Client: My target is a cytosolic protein from Borreliaceae, possibly one domain of it: MRQEKTSKMPFNKVVDRRLKVFWVIQKLQHNYFKNKKKYSLKNVVMMVNSILEKKGFKTVTKRTIQSDIKNFEEIGLLKTNFNPLGKNNGSFTYYIINKTLEKIANKAISKTYFIQKKKT

The starting binder is this nanobody: EVQLVESGGGLVQAGGSLGLSCSASGLTDSVPAEGWYRQAPGKQREFVARIHFVGNERYADTVKGRFTISRDNAKNTVYLQMNSLKPEDTAVYYCSSLHFLIPRYWGQGTLVTVSS

Predicted starting complex, target first:
């Protein structure tokens, strides 16, 4: 049952932004686990805003993106992992995405986002 | 349009029990999580309990062991069983549906008053 025909929703800038936030986190997480490239919330914010600017949208604040991430944490889609690197090396943060909920999210995203893209 | 309607609020004596329900309408698919929040007069709204689509439950420390959240997926209804109620549990209780991408929805709230 992978039909794209679902309920209709108008374009929503919060939905669009949250798709970009999630995609950026997936990319950064992949690069961290595969290539050991650390990242921070600053990188998430910069990458999301870069995408928004290229698409002609206004950039958003760090607080706005933190709110999007908090929403993902509240629903259990991801959790924030804080790892101190020792006393002389500071610390870093990375996200762990719940694989089961990622599958459910992809299904919900396909229904909601596909219809919105068709209408815009 | 998604609408959330809370019911079951009322006046109860300390040590008593009360069951709240939240009925959802206008939903076309499963939501990833649903939860209860409360706001006492003059205080910020605070988290009470949350149930994820896969059945995981989370509770605020102040209600653990006393409150139980559950869900009937066929009825699109979430329940909050509150036992061993204390006067500090007095608040307006709100249910909320949490979604992957769209902003969360809130109910209008139901008042729970626990008298000593």
């Amino acid at each position: 049952m992978r039909q794209e025909k679902t309920s209709k929703m108008p374009f929503n800038k919060v939905v669009d932004r949250r798709l970009k936030v999630f995609w950026v986190i997936q990319k950064l997480q992949h690069n961290y686990f595969k290539n050991k490239k650390k990242y921070s919330l600053k990188n998430v914010v910069m990458m999301v805003n870069s995408i928004l600017e290229k698409k002609g949208f206004k950039t958003v604040t760090k607080r706005t993106i933190q709110s999007d991430i908090k929403n993902f944490e509240e629903i259990g889609l991801l959790k924030t992992n804080f790892n101190p690197l020792g006393k002389n090396n500071g610390s870093f943060t990375y996200y762990i995405i719940n694989k089961t909920l990622e599958k459910i999210a992809n299904k919900a995203i396909s229904k909601t986002y596909f219809i919105q893209k068709k209408k815009t | 349009e998604v609408q959330l309607v809370e019911s079951g609020g009322g006046l109860v004596q300390a040590g008593g029990s009360l069951g709240l329900s939240c009925s959802a309408s206008g939903l076309t698919d499963s939501v990833p999580a649903e939860g209860w929040y409360r706001q006492a007069p003059g205080k910020q709204r605070e988290f009470v309990a949350r149930i994820h689509f896969v059945g995981n439950e989370r509770y605020a420390d102040t209600v653990k062991g006393r409150f139980t959240i559950s869900r009937d997926n066929a009825k699109n209804t979430v329940y909050l069983q509150m036992n061993s109620l204390k006067p500090e549990d007095t608040a307006v209780y709100y249910c909320s549906s949490l979604h992957f991408l769209i902003p969360r929805y809130w109910g209008q709230g139901t008042l729970v008053t626990v008298s000593s």

How does it sit?

Consultant: All structures and binding effects here are predicted, not measured. Numbering is sequential along each chain, without an antibody scheme. The site is mostly helical. In CDR3, F100 rests against target I75, L77, I104 and A105, while binder L101 meets target V15, R18, L19 and I109. Binder R50 and R104 form salt bridges with target E74.

Client: What do F100→H and I102→V do in CDR3?

Consultant: F100 occupies that hydrophobic patch; I102 touches target V15 and hydrogen-bonds through its backbone to target R18. The variant is predicted to bind worse, so the start remains the baseline. No reliable pose emerges, but histidine may be too polar for the patch.

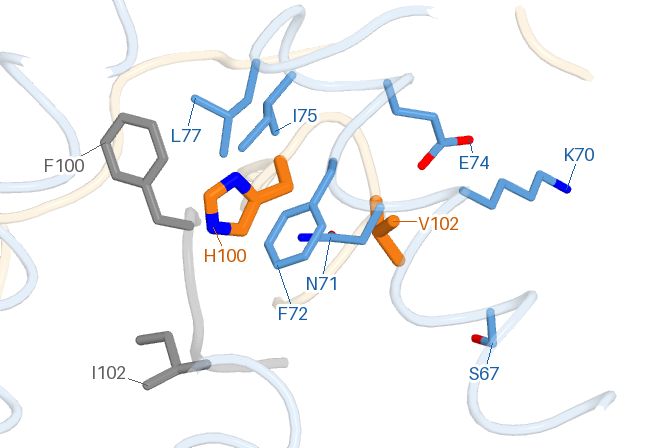
F100→H and I102→V overlaid on the baseline pose near target I75 and L77, with old side chains gray, new ones orange and target residues blue. The close-ups each come from a single predicted structure, whose polar contacts are dashed; the description keeps to bonds found in a majority of the models.

Client: And V31→L in CDR1, with L98→V in CDR3?

Consultant: V31 has no stable contact; L98 touches target E74 and I75. This variant is predicted to bind far better and becomes the baseline. L31 reaches target L101, I104 and A105, V98 adds target N71, and F100 gains target F22. Leucine's extra reach probably buries more hydrophobic surface, though either edit could contribute.

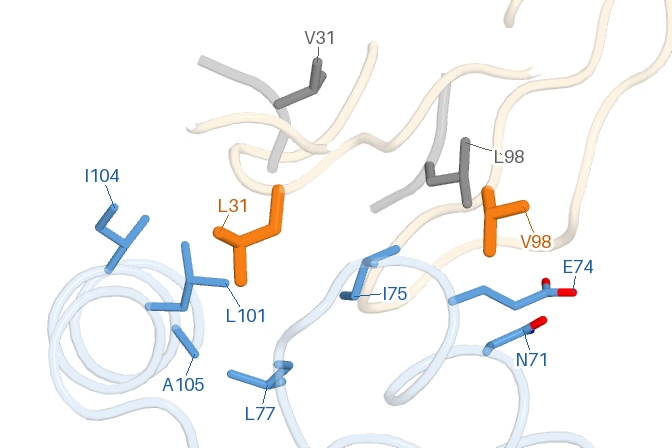
V31→L and L98→V with target N71, I75, L101 and I104.

Client: What about H52→N and F53→I in CDR2?

Consultant: H52 bonds to target E74's backbone and touches target I75; F53 lies against target I104. The pair is predicted to be helpful and is carried forward. N52 bonds to target I75's backbone, while I53 only grazes target L101 and I104. The relocated hydrogen bond may fit better, but some packing is lost, so the contacts leave the gain unclear.

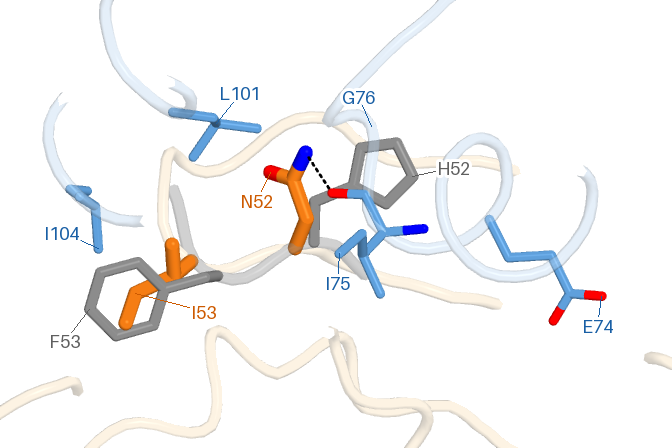
H52→N and F53→I beside target E74, I75 and I104.

Client: How do D29→T and F100→L fare?

Consultant: D29 has no steady partner in this baseline; F100 nestles among target F22, F72, I75, L77, A105 and I109. The result is a poorer predicted binder. T29 brushes target K111, and L100 loses target F22, L77 and I109. Leucine probably fills the pocket less fully than the ring.

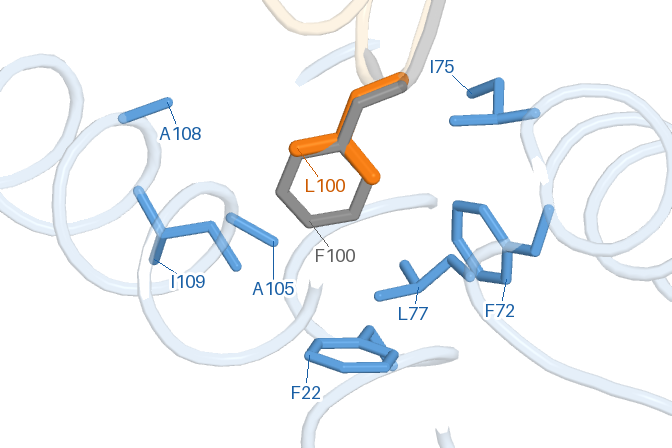
F100→L among target F22, F72, I75 and L77.

Client: Suppose we take L31→V with V54→P?

Consultant: L31 contacts target I75, L77, L101, I104 and A105; V54 touches target L101. By the model, this variant is much less likely to bind. V31 holds no steady contact, P54 adds target G76, and the hydrogen bonds from binder N52 and I102 disappear. Valine seems too short at 31, and proline may also reshape CDR2.

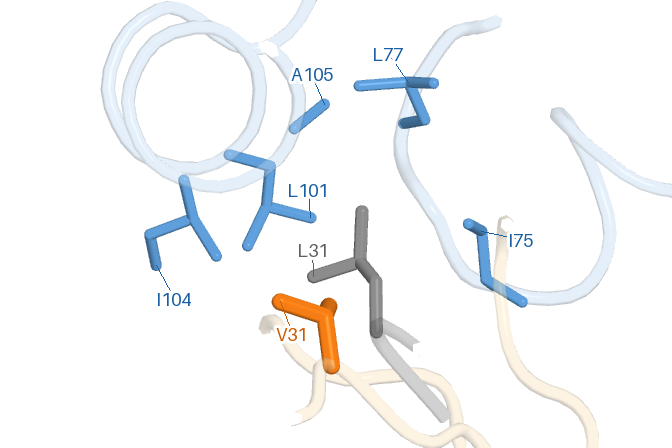
L31→V facing target L77, L101, I104 and A105.

Client: What happens with V98→L and H99→Q?

Consultant: V98 touches target I75, and H99's backbone bonds to target R18 and N71. These edits are predicted to be harmful. L98 adds target E74, but Q99 lacks the bond to R18, perhaps because the loop sits differently.

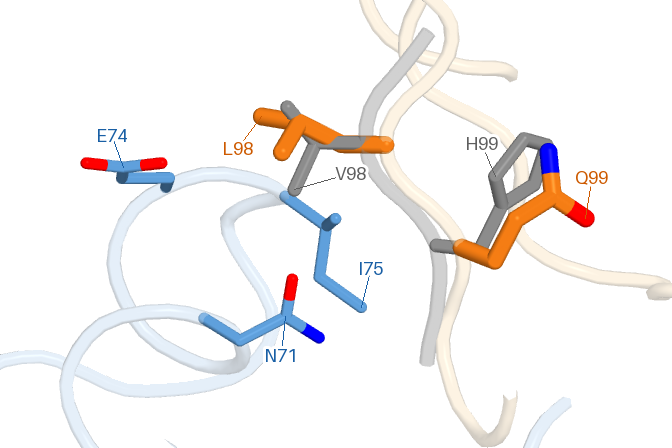
V98→L and H99→Q near target N71, E74 and I75.

Client: And L31→F with V54→L?

Consultant: L31 covers its hydrophobic patch, including target L101, which V54 also meets. The pair is predicted to be harmless but no improvement, so the baseline stays. Both new residues keep the same partners, suggesting room for larger nonpolar side chains.

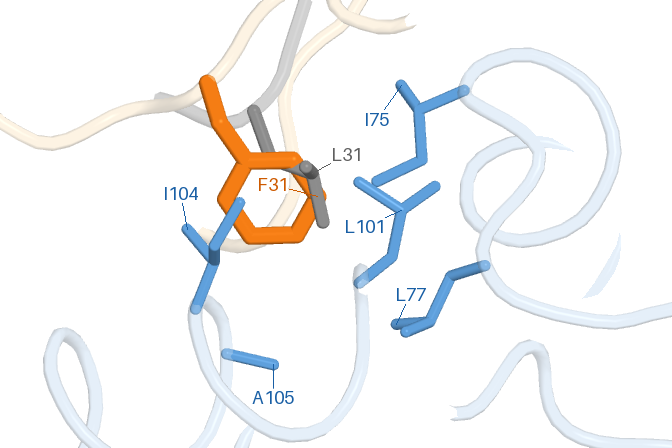
L31→F against target I75, L77, L101 and I104.

Client: What of L31→G and F100→R?

Consultant: Both old residues lean on target I75, L77 and A105, among others. The variant is predicted to bind far worse. Its placement is uncertain, but glycine removes a packing side chain and arginine brings charge to a nonpolar pocket, both plausible costs.

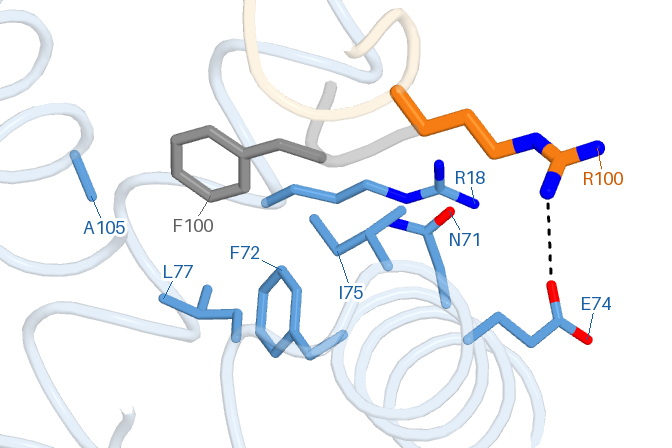
F100→R with target R18, F72, I75 and L77.

Client: How about I53→D with F100→Q?

Consultant: I53 skims target L101 and I104, while F100 fills its pocket. This is a much poorer predicted binder, with no dependable pose. Both replacements are polar and probably give up water at a cost these surfaces cannot repay.

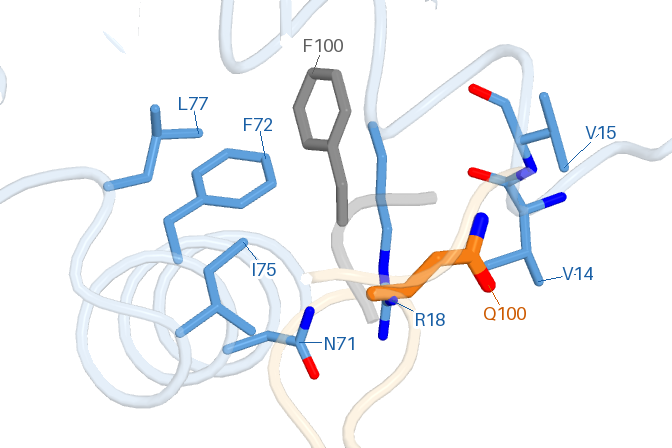
F100→Q overlaid on the baseline pose near target F72, I75 and L77.

Client: And I53→L with R104→L?

Consultant: I53 makes only those light contacts; binder R104 pairs with target E74. Together the edits are predicted to be very harmful, and no convincing pose results. Losing the salt bridge seems a likelier cause than exchanging similar side chains at 53, though neither edit is isolated.

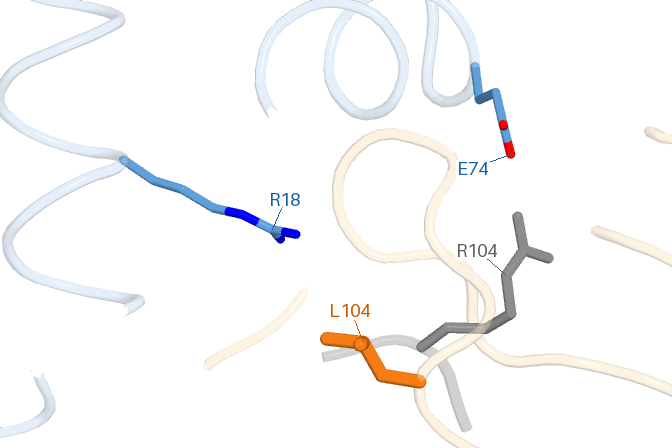
R104→L overlaid on the baseline pose beside target R18 and E74.

Client: What do L31→I and binder L101→H do?

Consultant: L31 sits on its patch, and binder L101 lies against target V15, R18 and L19. The model makes this variant far less likely to bind. I31 keeps every partner except target L77, whereas H101 keeps only V15; binder N52 and I102 also lose their hydrogen bonds. Histidine probably suits that helix face poorly.

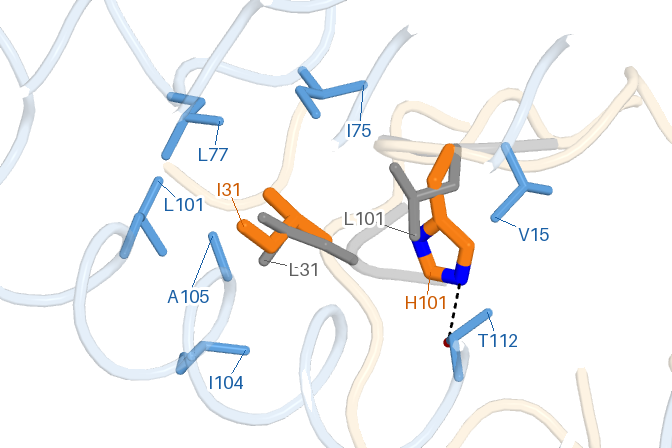
L31→I and binder L101→H with target V15, I75, L77 and I104.

Client: Then R50→P with binder L101→Q?

Consultant: R50 holds target E74 through packing, a salt bridge and a hydrogen bond to its backbone; binder L101 covers target V15, R18 and L19. The variant is predicted to bind much worse and cannot be placed reliably. Proline removes the charge and may distort the strand, while glutamine probably weakens hydrophobic packing.

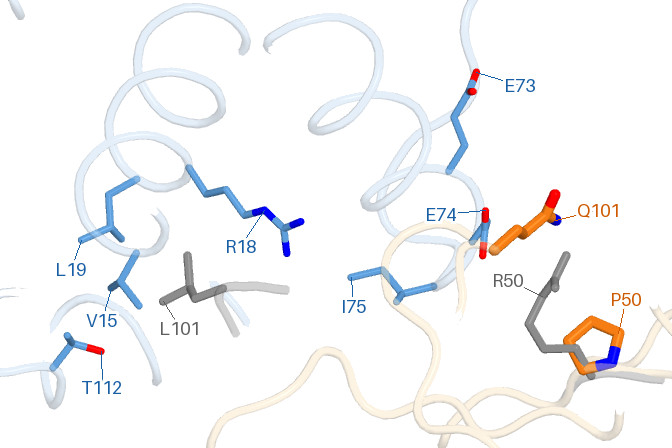
R50→P and binder L101→Q overlaid on the baseline pose near target V15, L19 and E74.

Client: What about D29→L and R50→K?

Consultant: D29 lacks a stable partner, and R50 has that grip on target E74. This combination is a poorer predicted binder. L29 grazes target T112, and K50 scarcely reaches E74, although binder Y37 and V98 gain contacts with it. Positive charge alone seems insufficient: arginine's reach and hydrogen-bonding geometry may matter.

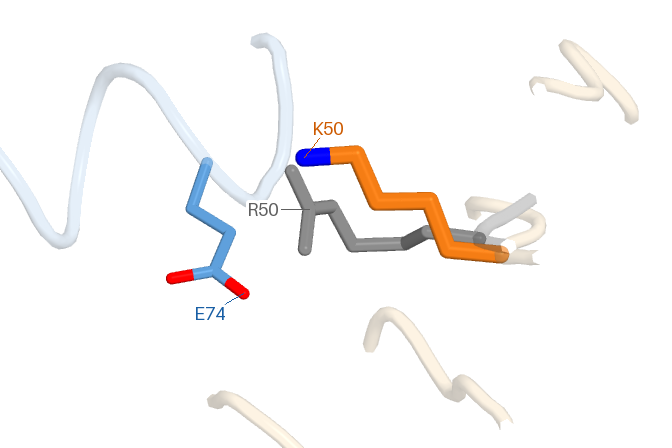
R50→K beside target E74.

Client: And R50→E with I102→V?

Consultant: R50 pairs with target E74, while I102's backbone bonds to target R18. These edits are predicted to be strongly harmful. V102 preserves its backbone bond, but E50 hardly touches E74, and binder N52 loses its hydrogen bond. Repulsion between the two glutamates is a likely explanation.

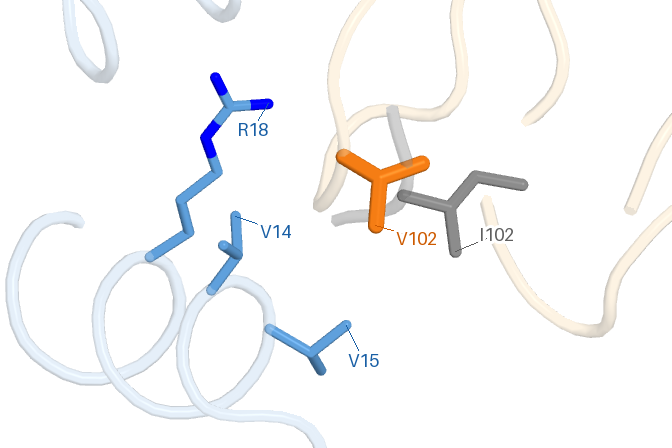
I102→V near target V14, V15 and R18.

Client: How do L31→I and P32→Y fare?

Consultant: L31 touches target I75, L77, L101, I104 and A105; P32 has no steady contact in this baseline. The variant is predicted to bind better and becomes the baseline. I31 keeps the same partners, and Y32 just brushes target I75. The contacts do not explain the gain; CDR1's shape or flexibility may change.

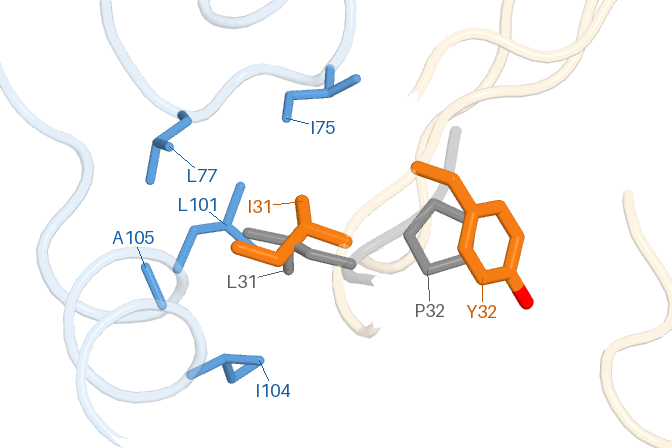
L31→I and P32→Y with target I75, L77, L101 and I104.

Client: What about F100→W with binder L101→E?

Consultant: F100 now contacts target F22, F72, I75, L77 and A105, with a backbone bond to target R18; binder L101 touches target V15 and L19. This is a far poorer predicted binder. The pose shifts, W100 trades F22 for L19, E101 keeps only V15, and CDR3's backbone bonds to R18 vanish. Tryptophan may be too bulky, and glutamate ill suited to a nonpolar surface.

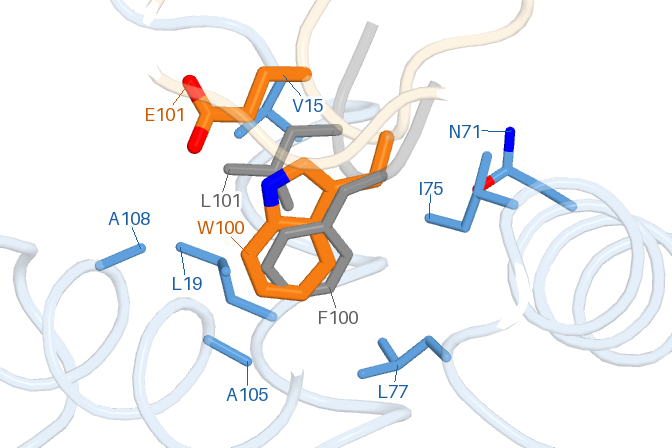
F100→W and binder L101→E among target V15, L19, I75 and L77.

Client: And R50→V with F100→R?

Consultant: R50 grips target E74, and F100 occupies the pocket by target F22 and F72. By the model, the variant is much less likely to bind. It docks differently, with V50 on target I75 and R100 on target V15. Losing a salt bridge while charging the pocket residue probably undermines the earlier arrangement.

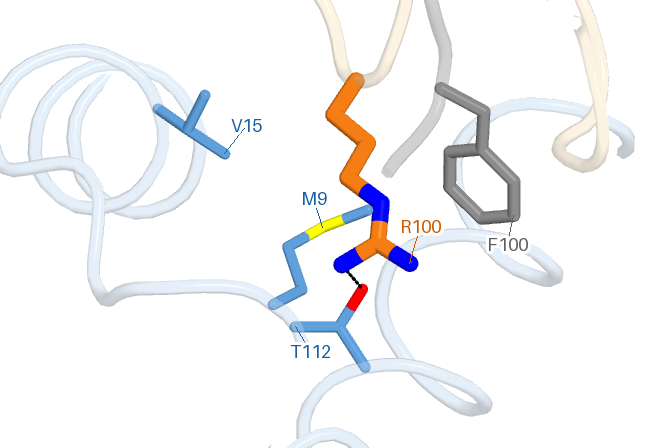
F100→R near target M9, V15 and T112, with the baseline binder overlaid on the new pose.

Client: What happens with H99→E and F100→M?

Consultant: Both old residues bond through their backbones to target R18, and F100 also fills the pocket. The variant is predicted to bind far worse, leaving no trustworthy pose to interpret. Flexible methionine may replace the ring poorly, and glutamate may disturb the loop.

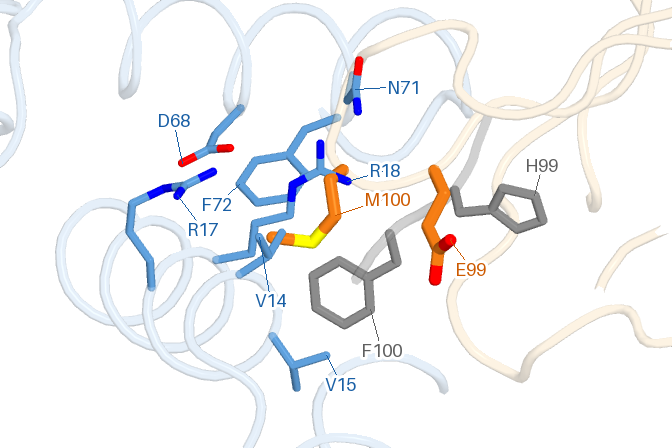
H99→E and F100→M overlaid on the baseline pose near target R18, N71 and F72.

Client: Which design comes out best overall?

Consultant: The one carrying V31→I, P32→Y, H52→N, F53→I and L98→V. It is predicted to bind far better than the start, with a confidently modelled interface. Its sequence is: EVQLVESGGGLVQAGGSLGLSCSASGLTDSIYAEGWYRQAPGKQREFVARINIVGNERYADTVKGRFTISRDNAKNTVYLQMNSLKPEDTAVYYCSSVHFLIPRYWGQGTLVTVSS

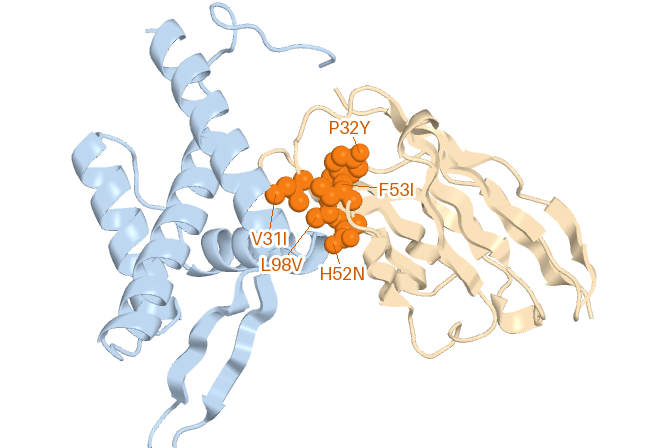
The whole final complex, with the target pale blue, the binder pale orange and side chains that differ from the start as orange spheres.

Client: So what does this target want from a binder?

Consultant: The predictions favor hydrophobic packing flanked by polar anchors, though paired edits make each position's role an inference. Binder position 31 suits isoleucine, leucine or phenylalanine, reaching target L101, I104 and A105. Position 100 favors phenylalanine in the pocket by target F22 and F72, and position 101 favors leucine against target V15 and L19.

Keep binder R50 and R104 around target E74, and the CDR3 backbone placed to bond with target R18. Binder Y32, N52, I53 and V98 accompany predicted gains without individual proof. The predictions argue against short side chains at 31, polar or charged ones at 100 and 101, resizing the ring at 100, and replacing either arginine, even with lysine at 50.